Scientist: How does an antibody grip a surface where greasy side chains lie among charged ones, and covering the first risks cutting the second off from water? That is the problem on this 50S ribosomal protein L7ae-like protein from Bacillota.

The target sequence is: MIGDAERSKLQVGYKQAVRALNENKASKVFVAEDCDDHIKDGVSKIAMQSNTPVFFISTMKELGNMCKIEVGASCAVVLK

The starting antibody Fv is: VH: EVQLVQSGAEVKKPGASVKVSCKASGYSFTSSLIHWVRQAPGQGLEWIGGIFAGSGRPFYRRKFQGRVTMTADTSTSTVYMELSSLRSEDTAVYYCARLDILIIAFRYWGQGTLVTVSS VL: DVQVTQSPSSLSASVGDRVTITCRSSESKELGPDRNFLSWYLHKPGKAPQLLIYEVSNRLSGVPDRFSGSGSGTDFTLTISSLQPEDFATYYCQQIDPYLVTFGQGTKVEIK

Here is the predicted structure of the unmutated complex.
């Protein structure tokens, strides 16, 4: 199990990622390559504007697995 | 208490293949992103590639593309790396390592597997 | 491909010495400014590598505070403020992008 402090920095979802990016609170963002292009392009644009690294994960299922949730994820963000 | 336990040492002839296993225990095999790294005698660490354990989808360093195959077996919580068309310069200790997504680094490593390629 | 060059390739030092190892990347790509995902590892013969520093300057829990990392852009440094007997090992920096991992050539720290 990852420690509580490290886990508390991970947030999953498009809305969570966009909020963190707009508030300049994101240290890095993960985006699934197979998610909706509008989501992928939107998050990438906002991340570029805030100079936040974006990591592309091949599928929503894989990103969901890495975040330890039972469903696929389009985006995830790690807070500063 | 994440552990990665690798299969034992192997001796192979040039042109053969070797398949090294890495059994994960502790938490969530399907959330694991497992990489493979080797060290030849007198050399530094060299990255080979990795695999998403949950999907079984591999990705390889270009140098090894075409010679390496990585697979995952969810039922045994084991990933495999097979290297074909072995040459003497493939003699190395092969490590598996788990990427920690929160810190983007290899926190957990297997004990290593010596593969010797000799005529 | 990203290349990562360490210097020196080896050094001799005594217990208590301050040791500095540098790592230079051929690309500072970027995923944004100061977002290089560079880590430092300690490696002893017969043992698996051990993570010391992640994301340039963050010490992994349990790593002694004599280890520190710094740097930005293409230039990074690992410092051991007061070398201890257990610190004689080979040190590697690693730059990582999700599907591409690059290690430096290593720096062997030997007892004088």
């Amino acid at each position: 199990m990852i420690g509580d402090a490290e886990r508390s920095k991970l947030q999953v979802g498009y809305k969570q990622a966009v909020r963190a990016l707009n508030e300049n609170k994101a240290s890095k963002v993960f985006v699934a390559e197979d998610c909706d292009d509008h989501i992928k392009d939107g998050v990438s644009k906002i991340a570029m504007q805030s100079n936040t690294p974006v990591f592309f994960i091949s599928t929503m299922k894989e990103l969901g697995n890495m975040c330890k949730i039972e469903v696929g994820a389009s985006c995830a963000v790690v807070l500063k | 208490e994440v552990q990665l336990v690798q299969s034992g040492a192997e001796v192979k002839k040039p042109g053969a293949s070797v398949k090294v296993s890495c059994k994960a225990s502790g938490y969530s095999f399907t959330s694991s992103l497992i990489h493979w790294v080797r060290q030849a005698p007198g050399q530094g660490l060299e990255w080979i590639g990795g695999i998403f354990a949950g999907s079984g989808r591999p990705f390889y360093r270009r140098k090894f593309q075409g010679r390496v195959t990585m697979t995952a077996d969810t039922s045994t919580s084991t990933v495999y790396m097979e290297l074909s068309s072995l040459r003497s310069e493939d003699t190395a200790v092969y490590y598996c390592a788990r990427l920690d997504i929160l810190i983007i680094a290899f926190r957990y490593w297997g004990q290593g597997t010596l593969v010797t390629v000799s005529s | 491909d990203v290349q990562v060059t360490q210097s020196p390739s080896s050094l001799s030092a005594s217990v208590g010495d301050r040791v500095t190892i540098t790592c230079r990347s051929s690309e500072s790509k970027e995923l944004g400014p100061d977002r290089n995902f560079l880590s430092w590892y300690l490696h002893k013969p017969g043992k698996a590598p051990q993570l010391l520093i992640y994301e340039v300057s963050n010490r992994l829990s349990g790593v002694p505070d004599r280890f520190s990392g710094s740097g930005s852009g293409t230039d990074f440094t690992l410092t051991i403020s007061s070398l201890q007997p257990e610190d004689f090992a080979t040190y590697y920096c690693q730059q990582i992008d999700p599907y591409l991992v690059t290690f430096g050539q290593g720096t062997k720290v030997e007892i004088k």

Colleague: The structures and binding outcomes here are computational estimates, and none has been measured. H: and L: mark the antibody's heavy and light chains, and residues without a prefix belong to the target. Numbering runs sequentially along each chain.

Scientist: With the starting design as the current lead, what comes of H:Ser55→His in CDR-H2, together with L:Pro98→Ile and L:Tyr99→Ser in CDR-L3?

Colleague: That mutant is predicted to bind about as well, so the lead stays. H:His55 keeps the serine's hydrogen bond to Glu62. L:Ile98 still rests on Phe55 and also reaches Ile57, while L:Ser99 gives up the tyrosine's hydrogen bonding to Ser58. Gain and loss may cancel.

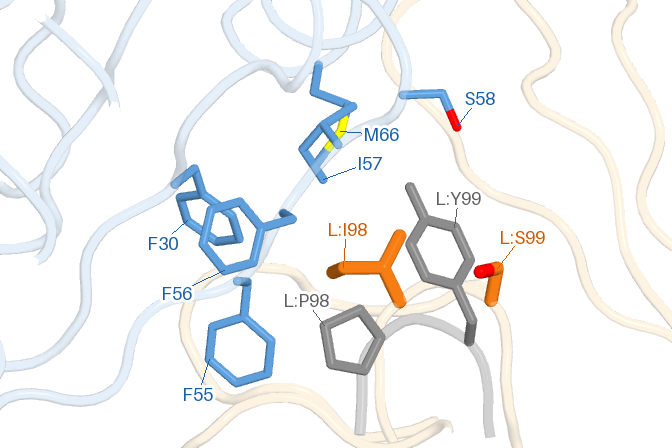
L:Pro98→Ile and L:Tyr99→Ser near Phe55, Ile57 and Ser58, with old side chains gray, new ones orange and target residues blue. Dashes in these pictures mark polar contacts in a single prediction; the discussion ignores those that don't recur across predictions.

Scientist: And H:Ser55→Asn alone?

Colleague: It is far less likely to bind, by the model. The serine hydrogen-bonds to Glu62 on a target helix, but the mutant cannot be placed reliably on the target. Size alone seems a poor explanation, since histidine is tolerated in the previous combination.

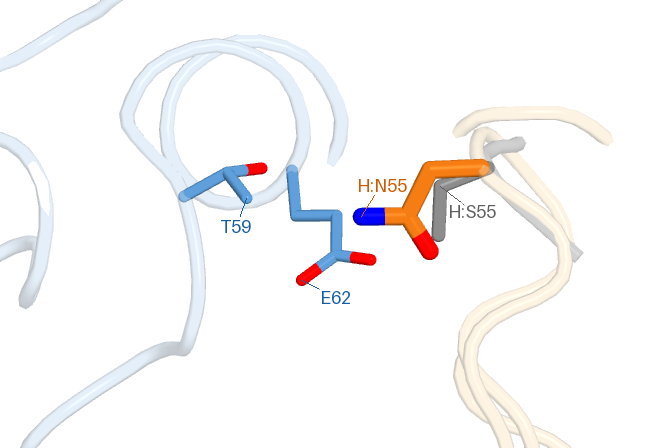
H:Ser55→Asn laid onto the lead's pose beside Thr59 and Glu62.

Scientist: What about H:Ser28→Asp in CDR-H1?

Colleague: Predicted binding is essentially unchanged, and the change is not kept. Either residue only grazes Lys68, so the added negative charge apparently finds no firm partner.

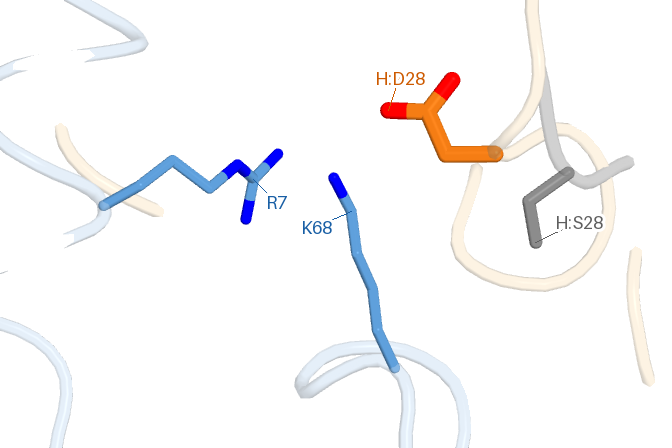
H:Ser28→Asp with target Arg7 and Lys68.

Scientist: How does H:Leu102→His in CDR-H3 fare?

Colleague: It is predicted to bind far worse. The leucine lies against Glu6 and Leu10, with a backbone hydrogen bond to Lys28. Histidine yields no trustworthy complex, so I can only infer that a polar ring suits this spot poorly.

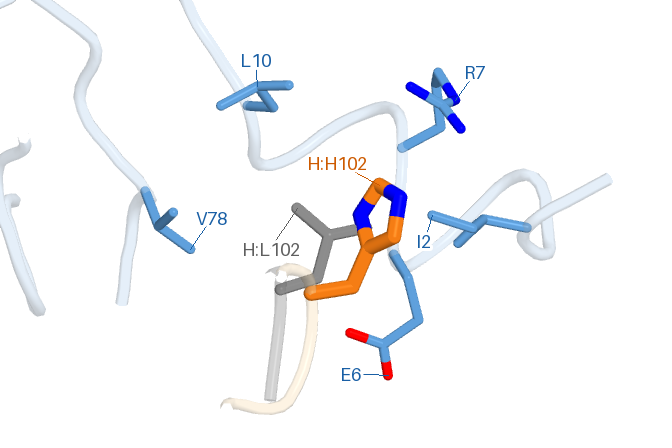
H:Leu102→His overlaid on the lead's pose among Glu6, Arg7 and Leu10.

Scientist: Suppose L:Asp34→Tyr and L:Asn36→Lys in CDR-L1 come with L:Asp97→Met in CDR-L3?

Colleague: This mutant is predicted to bind better and becomes the current lead. None of the old residues holds a steady contact. Now L:Tyr34 lies against Pro53 and Phe55 and hydrogen-bonds to the backbone of Val54, in a target strand. L:Lys36 hydrogen-bonds to Ser27, and L:Met97 brushes Phe55.

The antibody also shifts, bringing H:Ile103 onto Ile2 and breaking the salt bridge from H:Arg57 to Glu62. Engaging more of CDR-L1 plausibly helps, but no single change can take the credit.

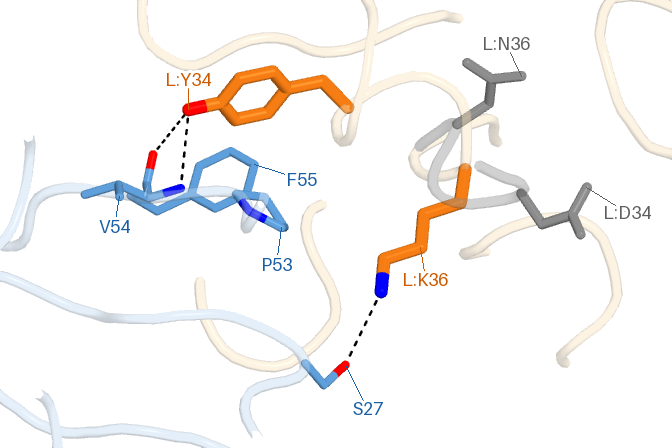
L:Asp34→Tyr and L:Asn36→Lys near Ser27, Pro53, Val54 and Phe55, with the old binder laid onto the new pose.

Scientist: What does H:Ile101→Pro do in CDR-H3?

Colleague: The model makes it less likely to bind. Proline meets the same hydrophobic residues, Phe30, Ile57 and Met66, though L:Lys36 loses its hydrogen bond to Ser27. The local contacts do not explain the drop; proline may constrain the loop unfavorably.

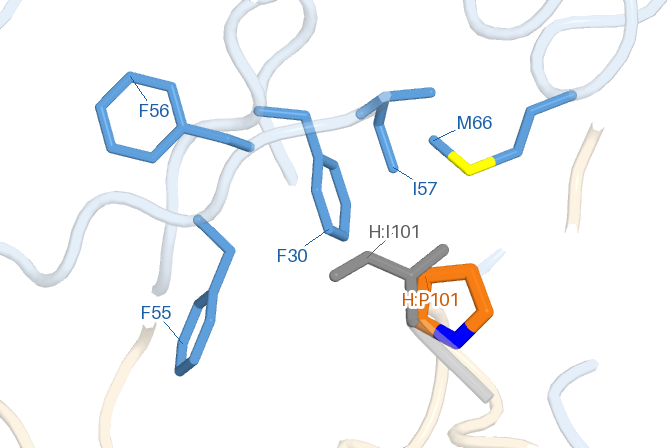
H:Ile101→Pro beside Phe30, Ile57 and Met66.

Scientist: And L:Tyr34→Leu?

Colleague: It is predicted to bind much the same, and tyrosine stays. Leucine keeps Phe55 but loses Pro53 and the hydrogen bond to Val54. The pose moves too, with H:Ser31 gaining Met66 and Lys68 while H:Ile103 leaves Ile2. The tyrosine's hydrogen bond therefore looks dispensable, at least when other contacts can rearrange.

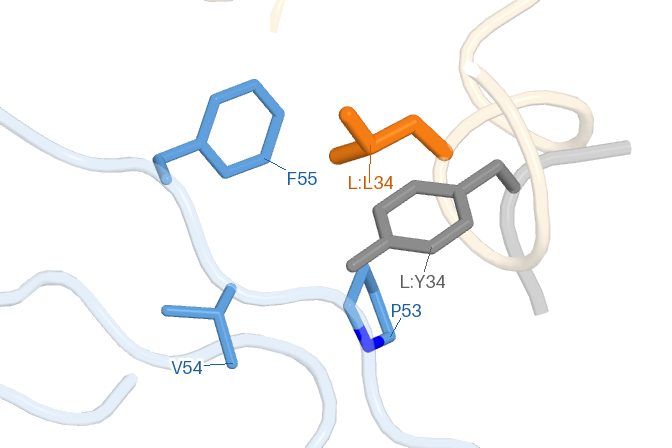
L:Tyr34→Leu beside Pro53, Val54 and Phe55.

Scientist: What happens with H:Phe52→Arg in CDR-H2, plus H:Leu102→Asp and L:Pro98→Ile?

Colleague: Binding is predicted to be far worse, with no dependable pose. In the lead, H:Phe52 touches Glu33, Phe56, Ile57 and Ser58, H:Leu102 makes its backbone hydrogen bond to Lys28, and L:Pro98 rests on Phe55. Putting charges in place of hydrophobic side chains may be costly, though the effects cannot be separated.

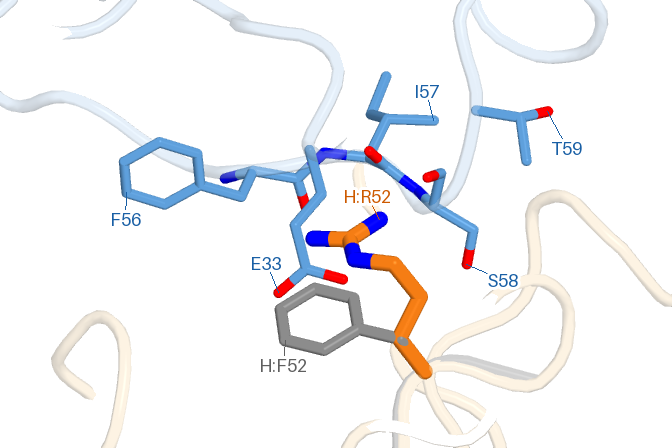
H:Phe52→Arg laid onto the lead's pose near Glu33, Phe56, Ile57 and Ser58.

Scientist: How about H:Thr30→Glu in CDR-H1?

Colleague: By the model it is about equally likely to bind, so threonine remains. Its hydrogen bonds to Ser58 and Glu62 give way to glancing contacts, which suggests they contribute little overall. Polar groups can often bond to water just as well.

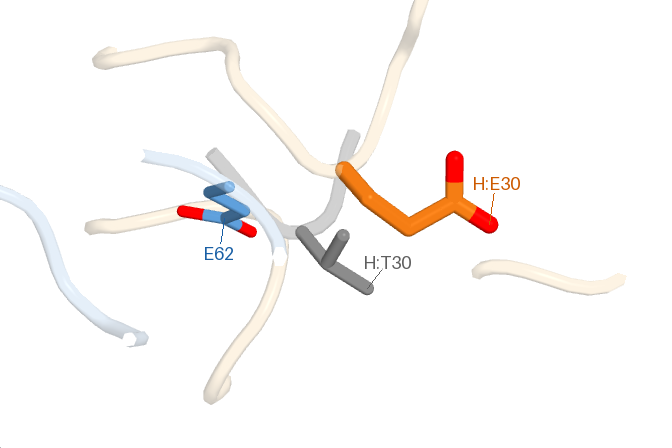
H:Thr30→Glu beside target Glu62.

Scientist: Take H:Ser28→Asn, H:Arg57→Lys in CDR-H2 and L:Ser61→Val in CDR-L2 together. What follows?

Colleague: The mutant is more likely to bind, by the model, and all three changes enter the current lead. Where the arginine only skims Glu33, H:Lys57 forms a salt bridge with it and leans on Ser58. H:Asn28 gains a faint contact with Asn65, and L:Val61 sits against Ile2 as the serine does. Elsewhere, H:Ser31 gains Asn65 and Met66, while H:Ile101 loses Ile57. A better placed charge and a greasier neighbor for Ile2 could both help, but neither is isolated.

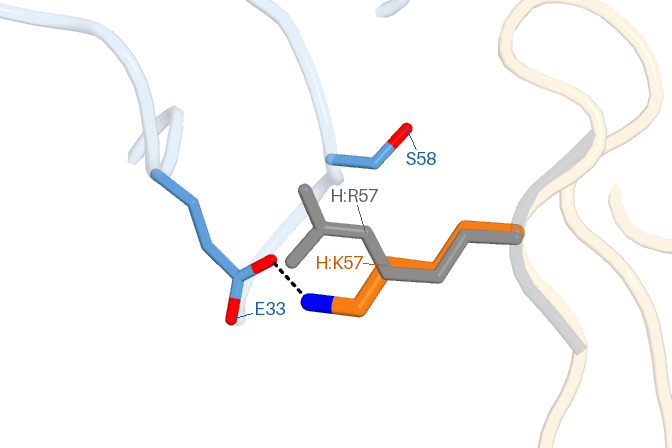
H:Arg57→Lys near Glu33 and Ser58, with the old binder laid onto the new pose.

Scientist: What of L:Phe37→Trp in CDR-L1?

Colleague: That is predicted to bind far worse. The phenylalanine nestles among Lys28, Pro53 and Phe55, and with tryptophan no convincing arrangement emerges. The larger ring probably does not fit that space.

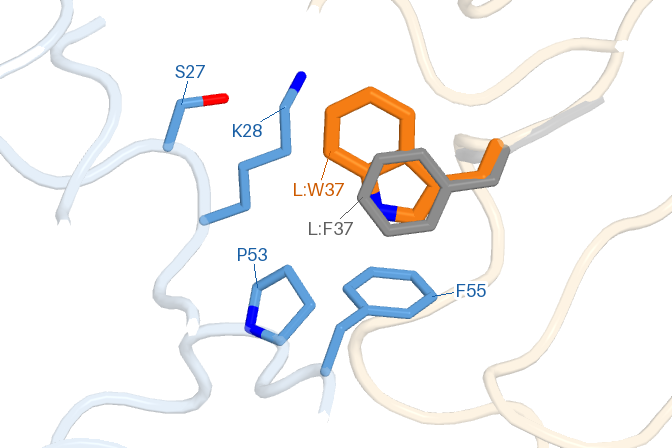
L:Phe37→Trp overlaid on the lead's pose among Lys28, Pro53 and Phe55.

Scientist: And H:Ala53→Val and H:Gly54→Ala in CDR-H2, with L:Lys36→Trp?

Colleague: Together they leave the antibody much less likely to bind, by the model. The glycine's backbone hydrogen bond to Glu62 disappears, as does the light touch from H:Ala53. Both replacements merely brush the loop around Ser58. L:Trp36 loses the lysine's hold on Ser27 and Pro53. Added bulk may displace these polar contacts, and new packing elsewhere, such as H:Phe52 on Phe56, apparently does not compensate.

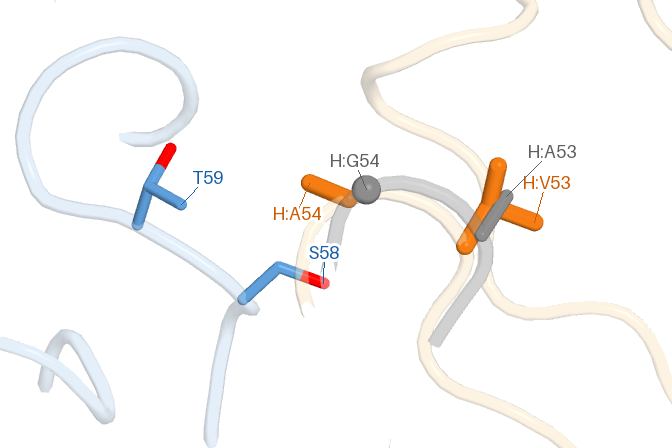
H:Ala53→Val and H:Gly54→Ala near Ser58 and Thr59, with the old binder laid onto the new pose.

Scientist: Where does H:Ile101→Leu come out?

Colleague: It is predicted to bind worse. Leucine keeps Phe30 and Met66 and even adds Ile57, but H:Ile104 loses Phe30, H:Ser31 loses Met66 and H:Phe52 loses Glu62. Taken with proline, this suggests that isoleucine's particular shape, branched close to the backbone, helps the surrounding residues settle.

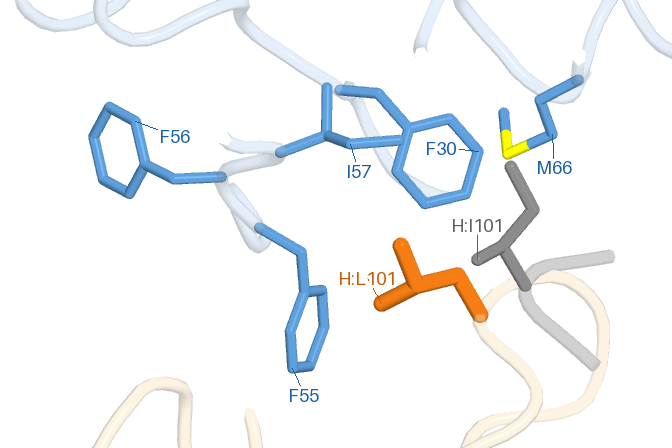
H:Ile101→Leu beside Phe30, Ile57 and Met66.

Scientist: What about H:Phe52→Thr and L:Lys36→Arg, with L:Tyr54→Ala in the framework?

Colleague: The prediction is much worse binding. H:Thr52 retains Ser58 but loses the ring's contacts with Ile57 and Glu62. L:Arg36 still hydrogen-bonds to Ser27 but leaves Pro53. L:Ala54 cannot make the tyrosine's hydrogen bond to Glu6, and L:Glu55 now lies near that same acidic residue. Lost packing and charge repulsion may share the blame.

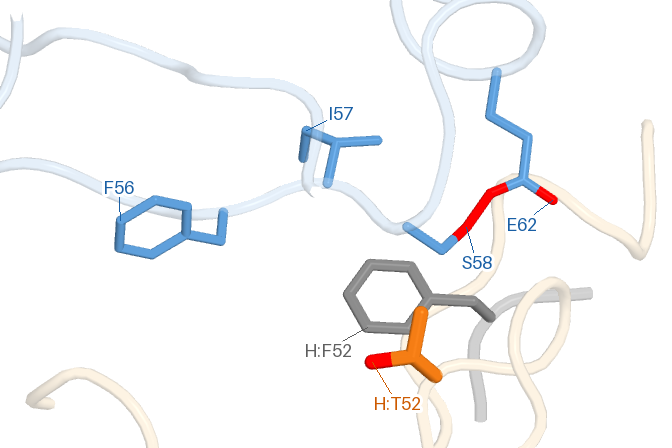
H:Phe52→Thr near Ile57, Ser58 and Glu62.

Scientist: How does H:Ile104→Trp in CDR-H3 compare?

Colleague: By the model, it is far less likely to bind. Isoleucine spans Lys28, Phe30 and Phe55 on the target's strands, whereas tryptophan keeps only Phe55. The hydrogen bond from L:Tyr54 to Glu6 also goes. The broad, rigid ring presumably cannot sit as closely as the compact side chain.

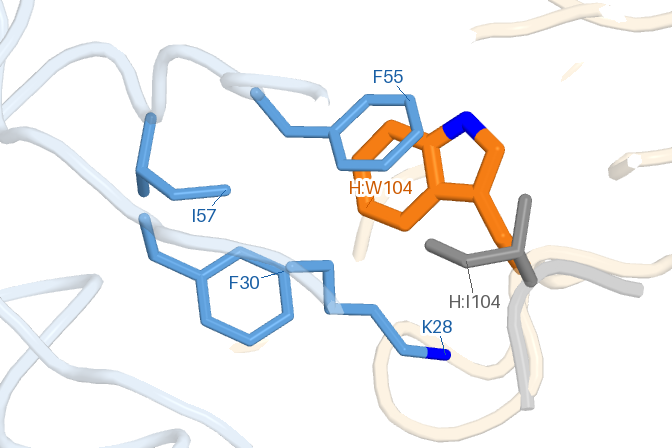
H:Ile104→Trp with Lys28, Phe30 and Phe55.

Scientist: And H:Arg107→Ala in the same loop?

Colleague: It is predicted to bind far better and becomes the current lead. Alanine touches Ile2 just as arginine does, and neighboring H:Tyr108 now joins it there. This change stands alone, so the credit is its own. My inference is that removing a long, charged side chain lets the target's hydrophobic Ile2 settle against the antibody.

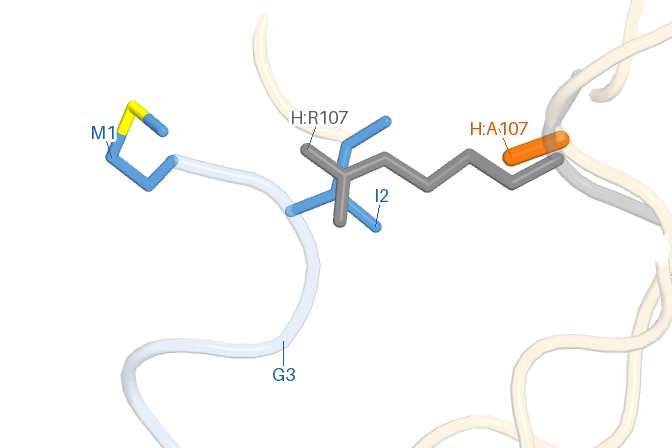
H:Arg107→Ala beside Met1, Ile2 and Gly3.

Scientist: What does H:Leu102→Tyr give?

Colleague: A mutant predicted to bind worse. Tyrosine preserves the contacts with Arg7, Leu10 and Lys28, adding Glu6 and a hydrogen bond to the backbone of Met66. However, H:Ile104 loses Phe30, and L:Glu55 loses its salt bridge to Lys28. Accommodating the ring may cost more nearby than it earns locally.

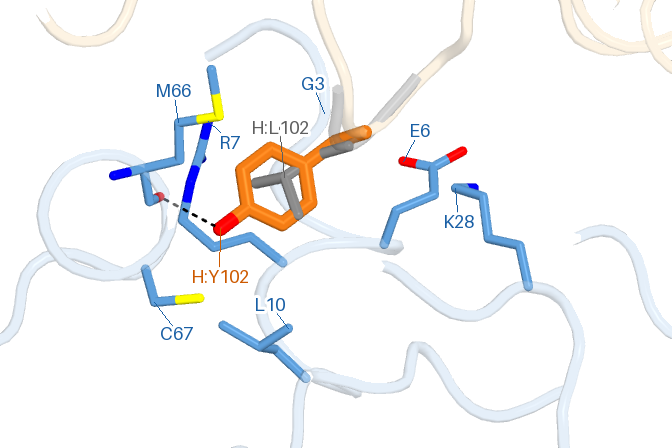
H:Leu102→Tyr among Glu6, Arg7, Leu10, Lys28 and Met66.

Scientist: Which design ranks best overall?

Colleague: The lead that gains H:Arg107→Ala, which is predicted to bind far better than the start. It also carries H:Ser28→Asn, H:Arg57→Lys, L:Asp34→Tyr, L:Asn36→Lys, L:Ser61→Val and L:Asp97→Met, and its interface is modelled with confidence.

Its sequence is: VH: EVQLVQSGAEVKKPGASVKVSCKASGYNFTSSLIHWVRQAPGQGLEWIGGIFAGSGKPFYRRKFQGRVTMTADTSTSTVYMELSSLRSEDTAVYYCARLDILIIAFAYWGQGTLVTVSS VL: DVQVTQSPSSLSASVGDRVTITCRSSESKELGPYRKFLSWYLHKPGKAPQLLIYEVSNRLVGVPDRFSGSGSGTDFTLTISSLQPEDFATYYCQQIMPYLVTFGQGTKVEIK

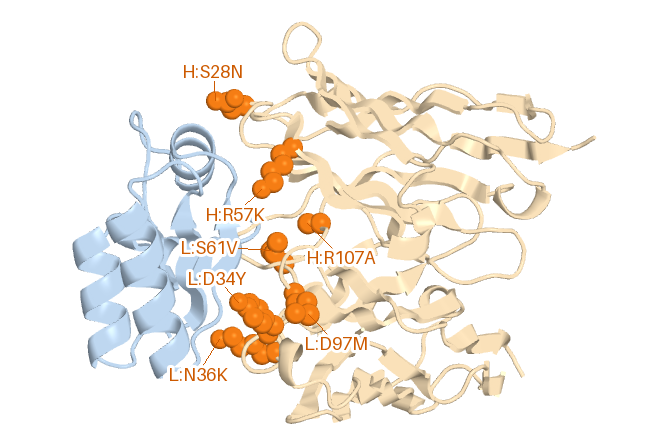
The whole final complex, with the target pale blue, the binder pale orange and side chains that differ from the start as orange spheres.

Scientist: So what does this target want from a binder?

Colleague: The predictions favor closely fitted hydrophobic side chains at the center: H:Ile101 and H:Ile104 over Phe30, Phe55 and Met66, H:Leu102 against Arg7 and Leu10, and L:Phe37 among Lys28, Pro53 and Phe55. Beside Ile2, they strongly favor small, uncharged H:Ala107 over arginine. H:Phe52 near Ile57 also looks worth keeping, though its replacements come only in combinations.

Around that center, the favored design pairs L:Lys36 with Ser27, H:Lys57 with Glu33, L:Glu55 with Lys28 and L:Tyr54 with Glu6, while H:Gly54 and H:Ser55 make backbone hydrogen bonds to Glu62. The separate worth of these pairings is uncertain. There is more freedom at H:28 and H:30, and either tyrosine or leucine serves at L:34.

The predictions argue against tryptophan at H:104 or L:37, proline or leucine at H:101, polar rings and probably charge at H:102, and asparagine at H:55. They favor preserving the fit of the whole interface over adding contacts at one residue at its neighbors' expense.